An arginine sits midway along a strand of the target, a DUF6894 domain-containing protein from Sphingomonas, offering a binder both a backbone to pair with and a positive charge. Its neighbours on the strand are nonpolar, and a nearby helical surface mixes nonpolar and polar side chains.

Target sequence: MPQFFFQLRTQGSAPRRDDTPREFPSLAAALAEGQGRARSLIHNHRRRAPAPLRGTLEIEDERHHPVARILLADIARQIS

The starting design is a 74-residue minibinder: SKYGVEIDPKKGTLKAGDLTFRAVLYKDKGKITPILVAKDKNGITYELPFEFFSKKELKLIRELEKYAKVINVN

Modelled complex:
Amino acid sequence: MPQFFFQLRTQGSAPRRDDTPREFPSLAAALAEGQGRARSLIHNHRRRAPAPLRGTLEIEDERHHPVARILLADIARQIS
Amino acid sequence: SKYGVEIDPKKGTLKAGDLTFRAVLYKDKGKITPILVAKDKNGITYELPFEFFSKKELKLIRELEKYAKVINVN
């Protein structure tokens, strides 16, 4: 099964990489995990702060090449 | 492929689970970068860079560029 890494990139911060590789049978499965993480981040952020969450959740392959990005800013723009 | 995506060159789409990606051409200072973009029902945007794909997959994905619109990036 292909391995992926998740990296959170927020505006104004250094990227935060989860160094734990995750195995998924497909890109769809990796994106579904990323969707869940993005929704949790957005939900928790909205509880804690009025400013919208800006950034991306990036998915990398086992060689740390970018394979997908999940943009958080569209939800942030809905609030502003 | 190892990522289990479904490419439909007739519709100009790439499907990964519930997400449907279409090609977009980002134009920034005359430089054009192709990328696959999907938006889910909650408004979250997903991007797949073209270099993610193998040469065989890229042959099919270049057919998707026929449907791409240009988006200027400022």
């Amino acid at each position: 099964m292909p391995q992926f890494f998740f990296q959170l990139r927020t505006q104004g911060s250094a990227p935060r990489r989860d160094d734990t590789p995750r195995e998924f049978p497909s890109l769809a499965a990796a994106l579904a995990e990323g969707q869940g993480r993005a929704r949790s981040l957005i939900h928790n952020h909205r509880r804690r702060a009025p400013a919208p969450l800006r950034g991306t959740l990036e998915i990398e392959d086992e060689r740390h090449h970018p394979v997908a990005r999940i943009l958080l800013a569209d939800i942030a723009r809905q609030i502003s | 492929s190892k990522y289990g995506v479904e490419i439909d060159p007739k519709k100009g789409t790439l499907k990964a689970g519930d997400l449907t990606f279409r090609a977009v051409l980002y134009k920034d200072k005359g430089k054009i970068t192709p990328i696959l973009v999907a938006k889910d029902k909650n408004g979250i945007t997903y991007e797949l860079p073209f270099e993610f794909f193998s040469k065989k997959e890229l042959k099919l994905i270049r057919e998707l560029e026929k449907y791409a619109k240009v988006i200027n990036v400022n």

All structures and outcomes here come from computational prediction, with no binding measured.

At the start, binder Glu47 makes a backbone hydrogen bond and a salt bridge with that arginine, target Arg69, while binder Thr45 pairs with the backbone of target Leu71. Binder Tyr3, Val5, Leu48 and Phe52 gather around target Leu27. Each candidate below adds mutations to the incumbent, the best binder design so far.

## Candidate 1: T45M and Y46Q

Once T45M and Y46Q are in the sequence, predicted affinity is far lower. In the incumbent, Thr45 hydrogen-bonds to target Asp74 and Tyr46 rests against target Ile70. The candidate cannot be placed reliably, so its contacts are unknown. Polar glutamine may be a poor partner for isoleucine, but neither mutation is tested alone.

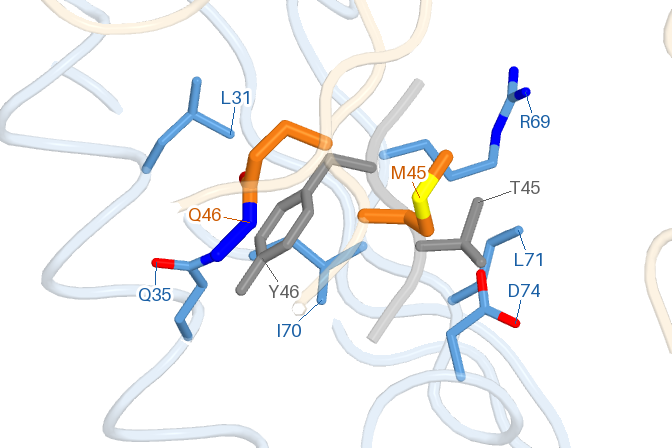
Y46Q and T45M near target Gln35, Ile70, Leu71 and Asp74, with old side chains gray, new ones orange and target residues blue. Dashes in these pictures mark polar contacts in a single prediction; a bond that most other predictions lack is treated as absent in the text.

## Candidate 2: A16V and F50Y

The predicted binding outcome for A16V with F50Y, compared with the incumbent, is a gain. Binder Ala16 only grazes target Ala28, whereas valine meets Leu27, Ala28 and Leu31 on the target helix. Binder position 50 makes no lasting contact with either side chain, so better coverage of this nonpolar patch is the likelier cause. Contacts also shift elsewhere, with binder Tyr26 and Glu47 engaging target Arg77. Both mutations are carried forward.

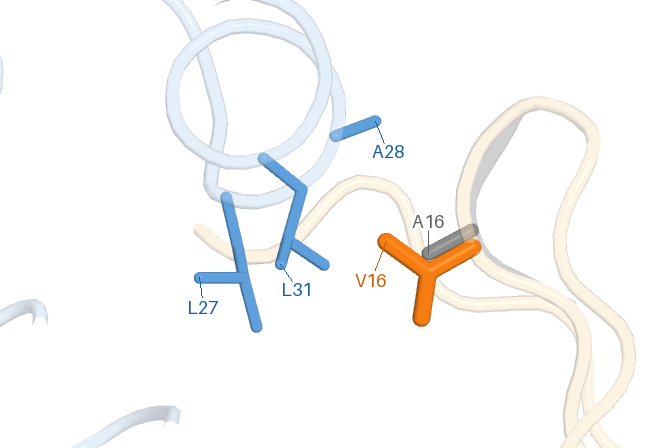
A16V beside target Leu27, Ala28 and Leu31.

## Candidate 3: D40S and Y46D

Following D40S and Y46D, the modelled complex is much less stable, and no dependable arrangement emerges. Serine cannot keep the salt bridge from binder Asp40 to target Arg39. Aspartate puts a charge where binder Tyr46 covers target Gln35 and Ile70, and burying a charge is usually costly. Either change could contribute.

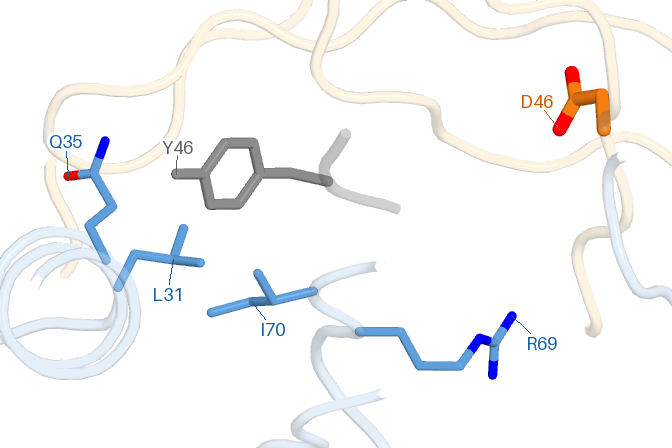
Y46D overlaid on the incumbent's pose, near target Leu31, Gln35 and Ile70.

## Candidate 4: Y26E and E47D

With Y26E and E47D in place, affinity is expected to fall. Binder position 26 trades packing against target Arg77 and Ile79 for a salt bridge to Arg77. Binder Asp47 keeps the backbone bond to target Arg69 but loses that salt bridge and the contact with target Leu71. The new charge pair apparently fails to repay these losses.

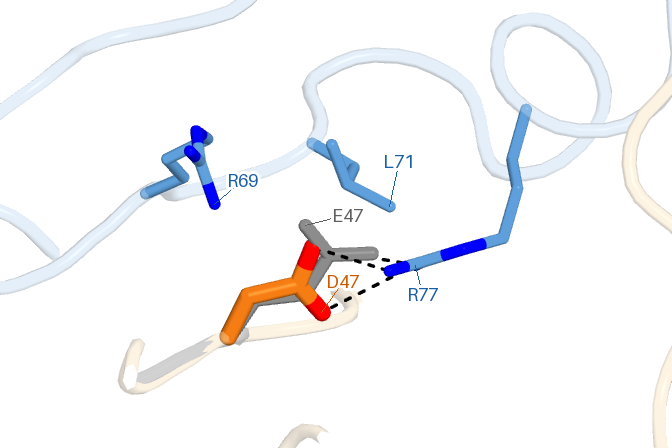
E47D with target Arg69, Leu71 and Arg77.

## Candidate 5: L19A and I35V

Against the incumbent, L19A with I35V gives a loss in predicted binding. Binder Leu19 lightly brushes target Leu31 and Gln35, as binder Ile35 does target Arg69 and Arg77; neither replacement holds a contact. Binder Tyr26 and Glu47 also lose interactions with target Arg77, suggesting that Ile35 may support its neighbours.

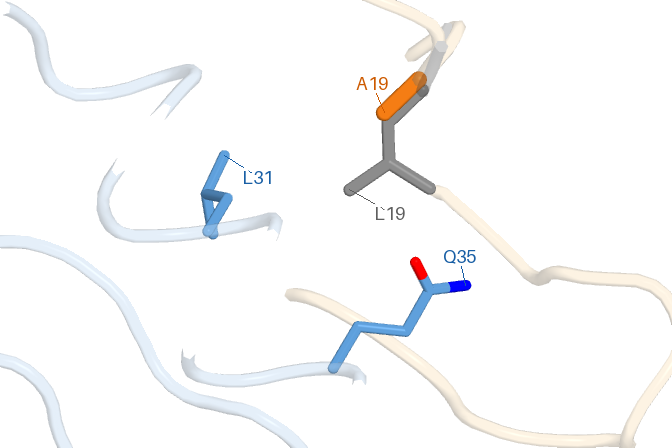
L19A near target Leu31 and Gln35.

## Candidate 6: T45W and L48M

After T45W and L48M, the complex is predicted to be about equally stable. Tryptophan retains the backbone bond to target Leu71 and reaches target Arg77 and Ile79, while methionine adds target Leu27. However, binder Lys39 loses its salt bridge to target Asp74, which may offset the extra packing. The incumbent stays.

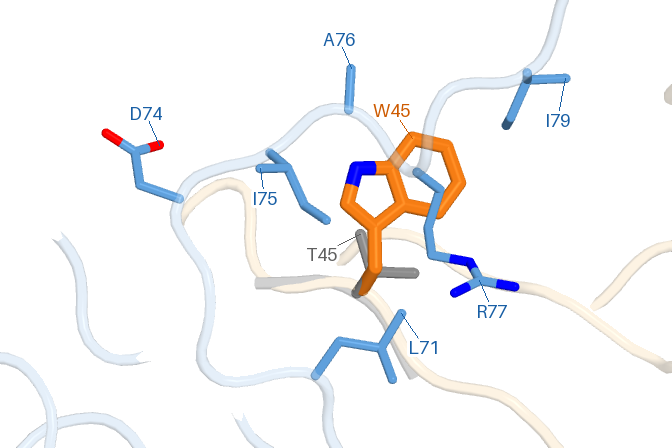
T45W among target Leu71, Asp74, Arg77 and Ile79.

## Candidate 7: I44K and P49E

Once I44K and P49E are introduced, computed affinity drops sharply. Binder Ile44 and Pro49 lie against target Ile42 and Val67, respectively, at opposite ends of the paired strand. The candidate has no trustworthy placement, plausibly because both mutations bring charge to nonpolar surfaces.

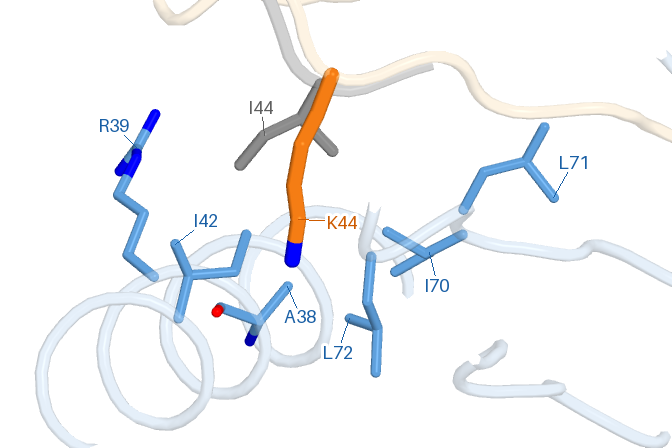
I44K overlaid on the incumbent's pose, near target Ala38, Arg39 and Ile42.

## Candidate 8: F21E

For F21E, the predicted result relative to the incumbent is a large loss of binding. Binder Phe21 has no persistent target contact and the candidate cannot be positioned with confidence, so contacts do not explain this. The ring may support the binder's own nonpolar packing, which a charge would disturb.

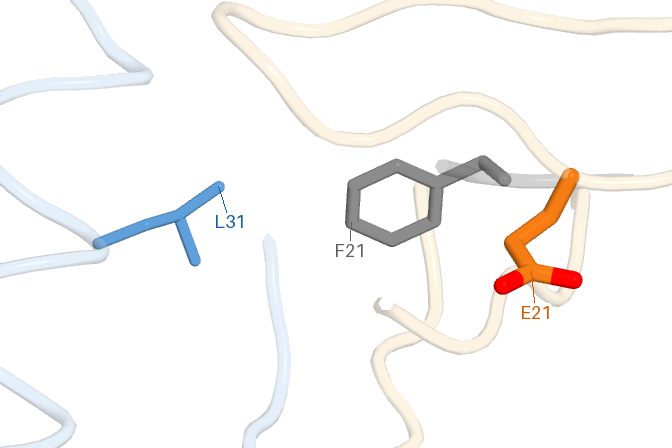
F21E near target Leu31.

## Candidate 9: K2Y

Following K2Y, the modelled complex is about as stable as before. Binder Lys2 only skims target Pro25, and tyrosine finds no regular partner, so little appears to be given up or gained.

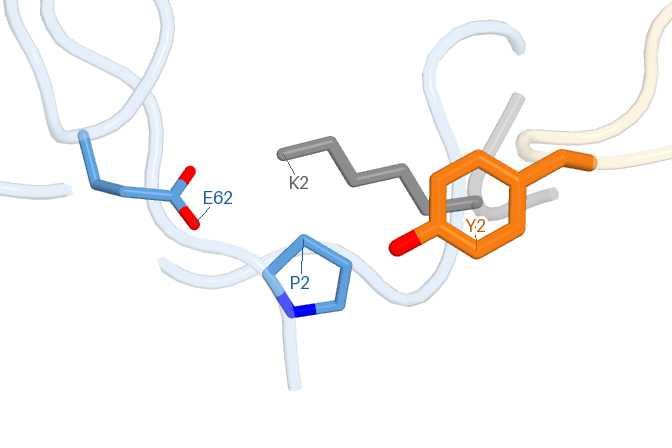
K2Y with target Pro2 and Glu62.

## Candidate 10: I44V and E47D

With I44V and E47D in the sequence, predicted affinity is much lower. Binder position 44 moves from target Ile42 to Ile75. Binder Asp47 keeps both bonds to target Arg69 but lets go of target Leu71 and Arg77. Both candidates carrying E47D lose the Leu71 contact, which suggests that glutamate's extra methylene matters, although neither isolates it.

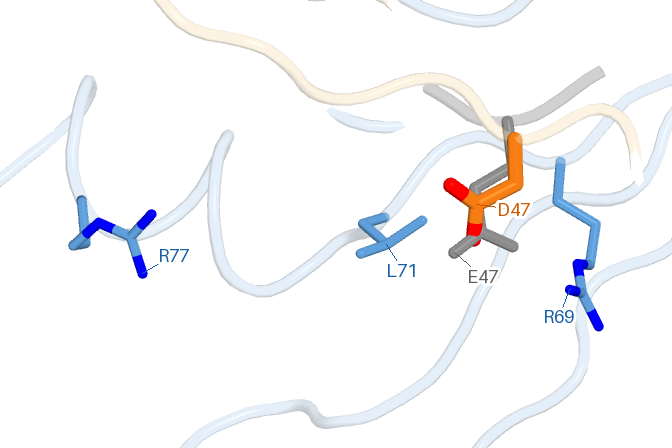
E47D beside target Arg69, Leu71 and Arg77.

## Candidate 11: V16M and D18L

The computed binding outcome for V16M with D18L, set against the incumbent, is a wash. Methionine keeps target Leu27 and Ala28 but misses Leu31. Leucine gives up a faint contact with target Gln35, which gains a hydrogen bond from binder Asp40. These small changes may balance.

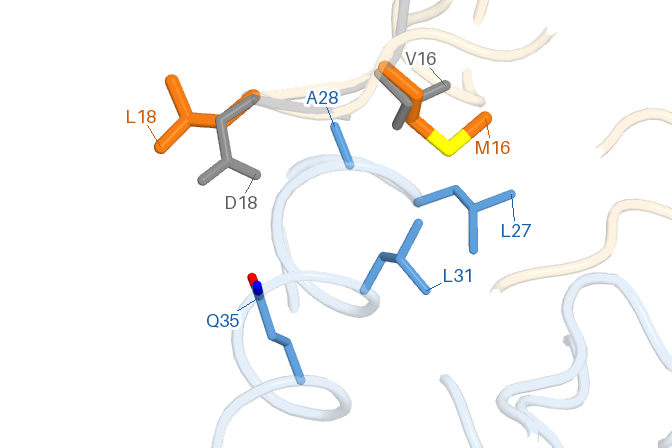
V16M and D18L near target Leu27, Ala28, Leu31 and Gln35.

## Candidate 12: Y3F and Y26F

After Y3F and Y26F, the predicted stability of the complex is essentially unchanged. Binder position 3 exchanges its backbone bond and packing with target Leu27 for contact with target Ser26. Binder Phe26 still meets target Arg77, though no longer Ile79. Neither hydroxyl seems essential.

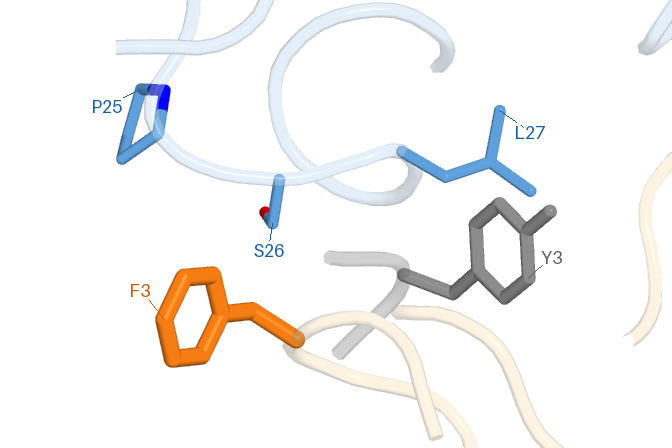
Y3F beside target Pro25, Ser26 and Leu27.

## Candidate 13: F21V and Y26L

Once F21V and Y26L are made, expected affinity is far lower, with no reliable binding geometry. The binder loses the Tyr26 ring that lies on target Arg77 and Ile79, along with the Phe21 ring. Since F21E alone is also damaging, a need for nonpolar bulk at position 21 is a reasonable inference.

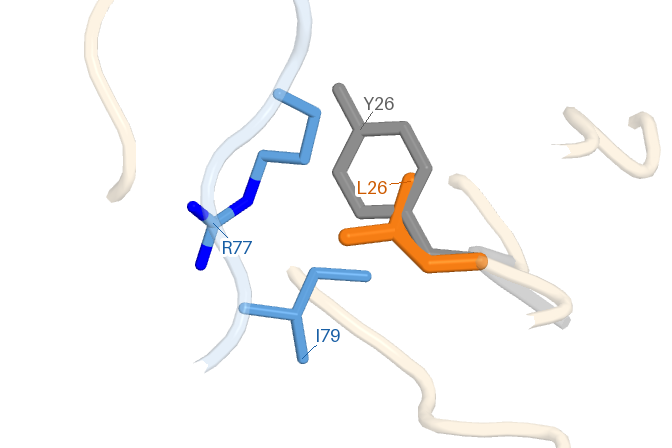
Y26L overlaid on the incumbent's pose, with target Arg77 and Ile79.

## Candidate 14: D18E and Y26M

D18E with Y26M comes out level with the incumbent in predicted binding. The longer binder Glu18 hydrogen-bonds to target Gln35, while binder Met26 keeps target Arg77 and loses Ile79. Position 26 can apparently manage without a ring.

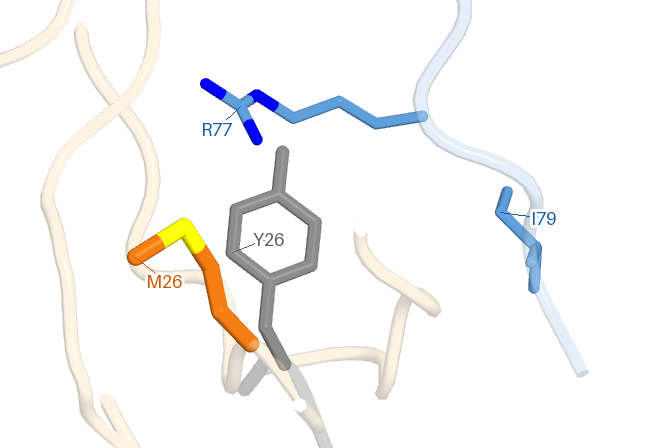
Y26M near target Arg77 and Ile79.

## Candidate 15: D18R

Following D18R, the complex is computed to be similarly stable. Binder Asp18 hardly reaches target Gln35, and arginine makes no sustained contact. Tolerance of a charge reversal suggests that this loop position contributes little.

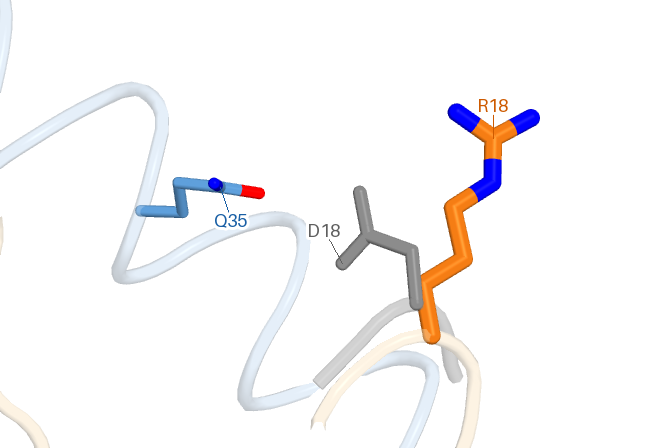
D18R near target Gln35.

## Candidate 16: Y46L and R62K

With Y46L and R62K in place, predicted affinity is higher. Leucine gives up tyrosine's hydrogen bond to target Gln35 but still lies against Gln35 and Ile70. Binder Asp40 now bonds to that glutamine, and binder Leu19 and Phe21 settle onto target Leu31. A compact nonpolar residue may let the surfaces fit more closely. Binder position 62 has no lasting target contact, making Y46L the likelier contributor, though it is not isolated. Both mutations enter the incumbent.

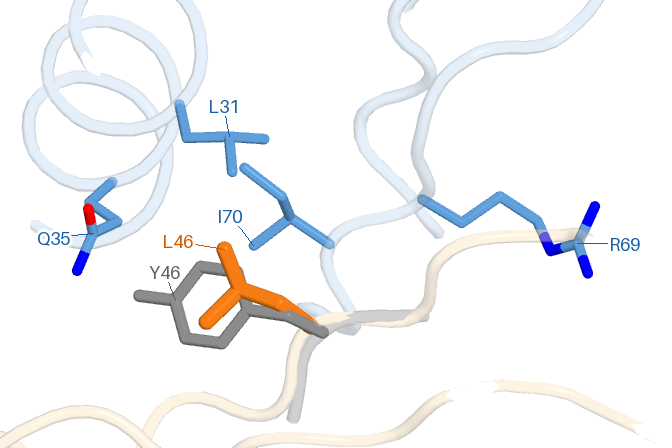
Y46L among target Leu31, Gln35, Arg69 and Ile70.

## Candidate 17: F52A

Compared with the new incumbent, F52A brings a gain in predicted binding. Alanine loses the ring's contact with target Leu27 but keeps target Val67. Binder Tyr3 now also reaches Val67, and binder Lys2 forms a salt bridge with target Asp61. Removing bulk seems to make room for the binder's N-terminal loop. F52A is carried forward.

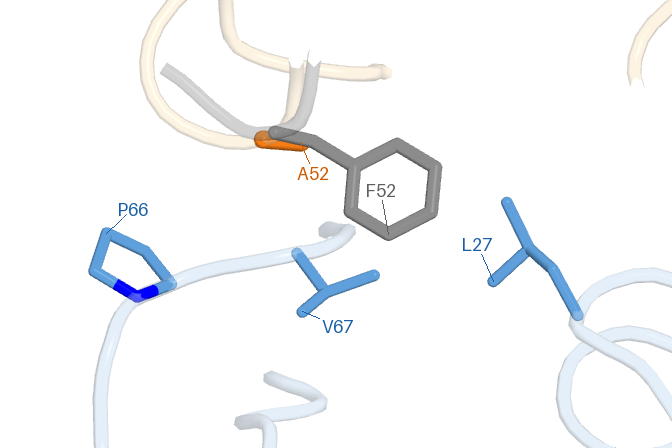
F52A with target Leu27, Pro66 and Val67.

## Candidate 18: K2L and A52E

After K2L and A52E, the modelled complex is less stable. Leucine removes the salt bridge to target Asp61. Binder Glu52 touches target His65 and Val67 but brings its negative charge close to that same aspartate. Lost attraction and added repulsion may both count, and several nearby packing contacts also disappear.

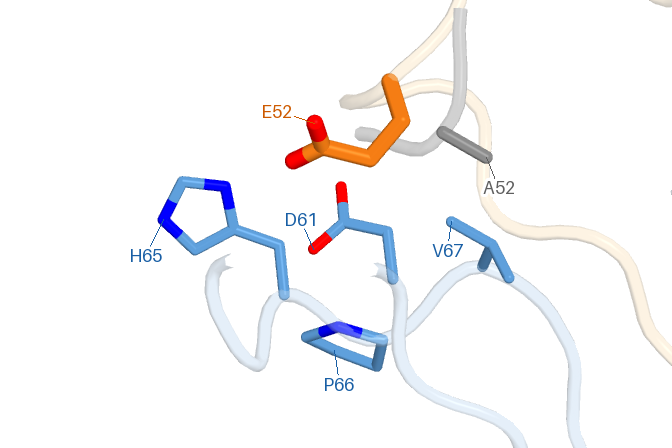
A52E near target Asp61, His65, Pro66 and Val67.

## Candidate 19: L19A and V73L

Once L19A and V73L are in the sequence, predicted affinity is about the same, and the incumbent stays. Binder position 19 loses target Leu31, while position 73 holds no contact before or after. This tolerance hints that I35V drives the loss in candidate 5, although the surrounding design has since changed.

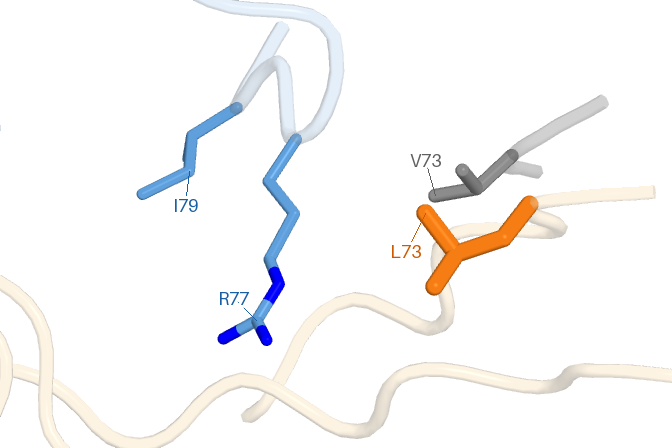
V73L with target Arg77 and Ile79.

## The best design and what the target favors

The best design is candidate 17: SKYGVEIDPKKGTLKVGDLTFRAVLYKDKGKITPILVAKDKNGITLELPYEAFSKKELKLIKELEKYAKVINVN

It carries A16V, Y46L, F50Y, F52A and R62K. Its interface is modelled with confidence, and it is predicted to bind far better than the starting design.

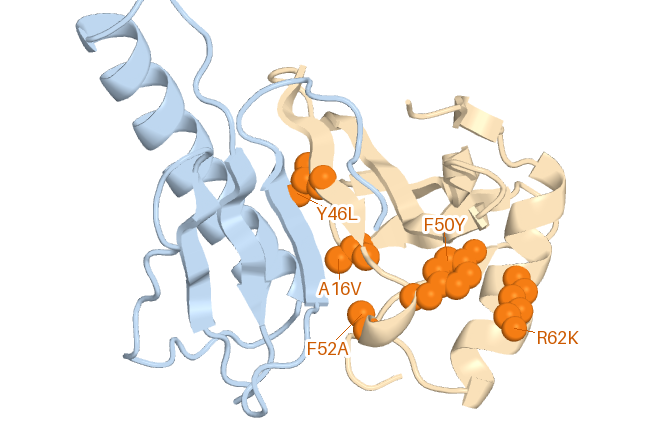
The whole final complex, with the target pale blue, the binder pale orange and side chains that differ from the start as orange spheres.

The predictions favor a binder strand whose positions 45 and 47 pair with the backbone of target Leu71 and Arg69. Along it, the best combination has isoleucine at 44 against target Ile42, leucine at 46 against target Leu31, Gln35 and Ile70, glutamate at 47 reaching target Leu71, and proline at 49 beside target Val67.

Around that strand, they favor a nonpolar residue such as valine at binder position 16 for the target helix, phenylalanine at 21, and a small residue at 52, with lysine at 2 facing target Asp61. Binder position 18 accepts varied chemistry, and extra bulk at 45 and 48 brings no clear benefit.

The changes to avoid, most of them seen only in pairs, are polar or charged replacements at binder positions 21, 44, 46 and 49, shorter side chains at 21, 35, 44 and 47, and a negative charge next to target Asp61.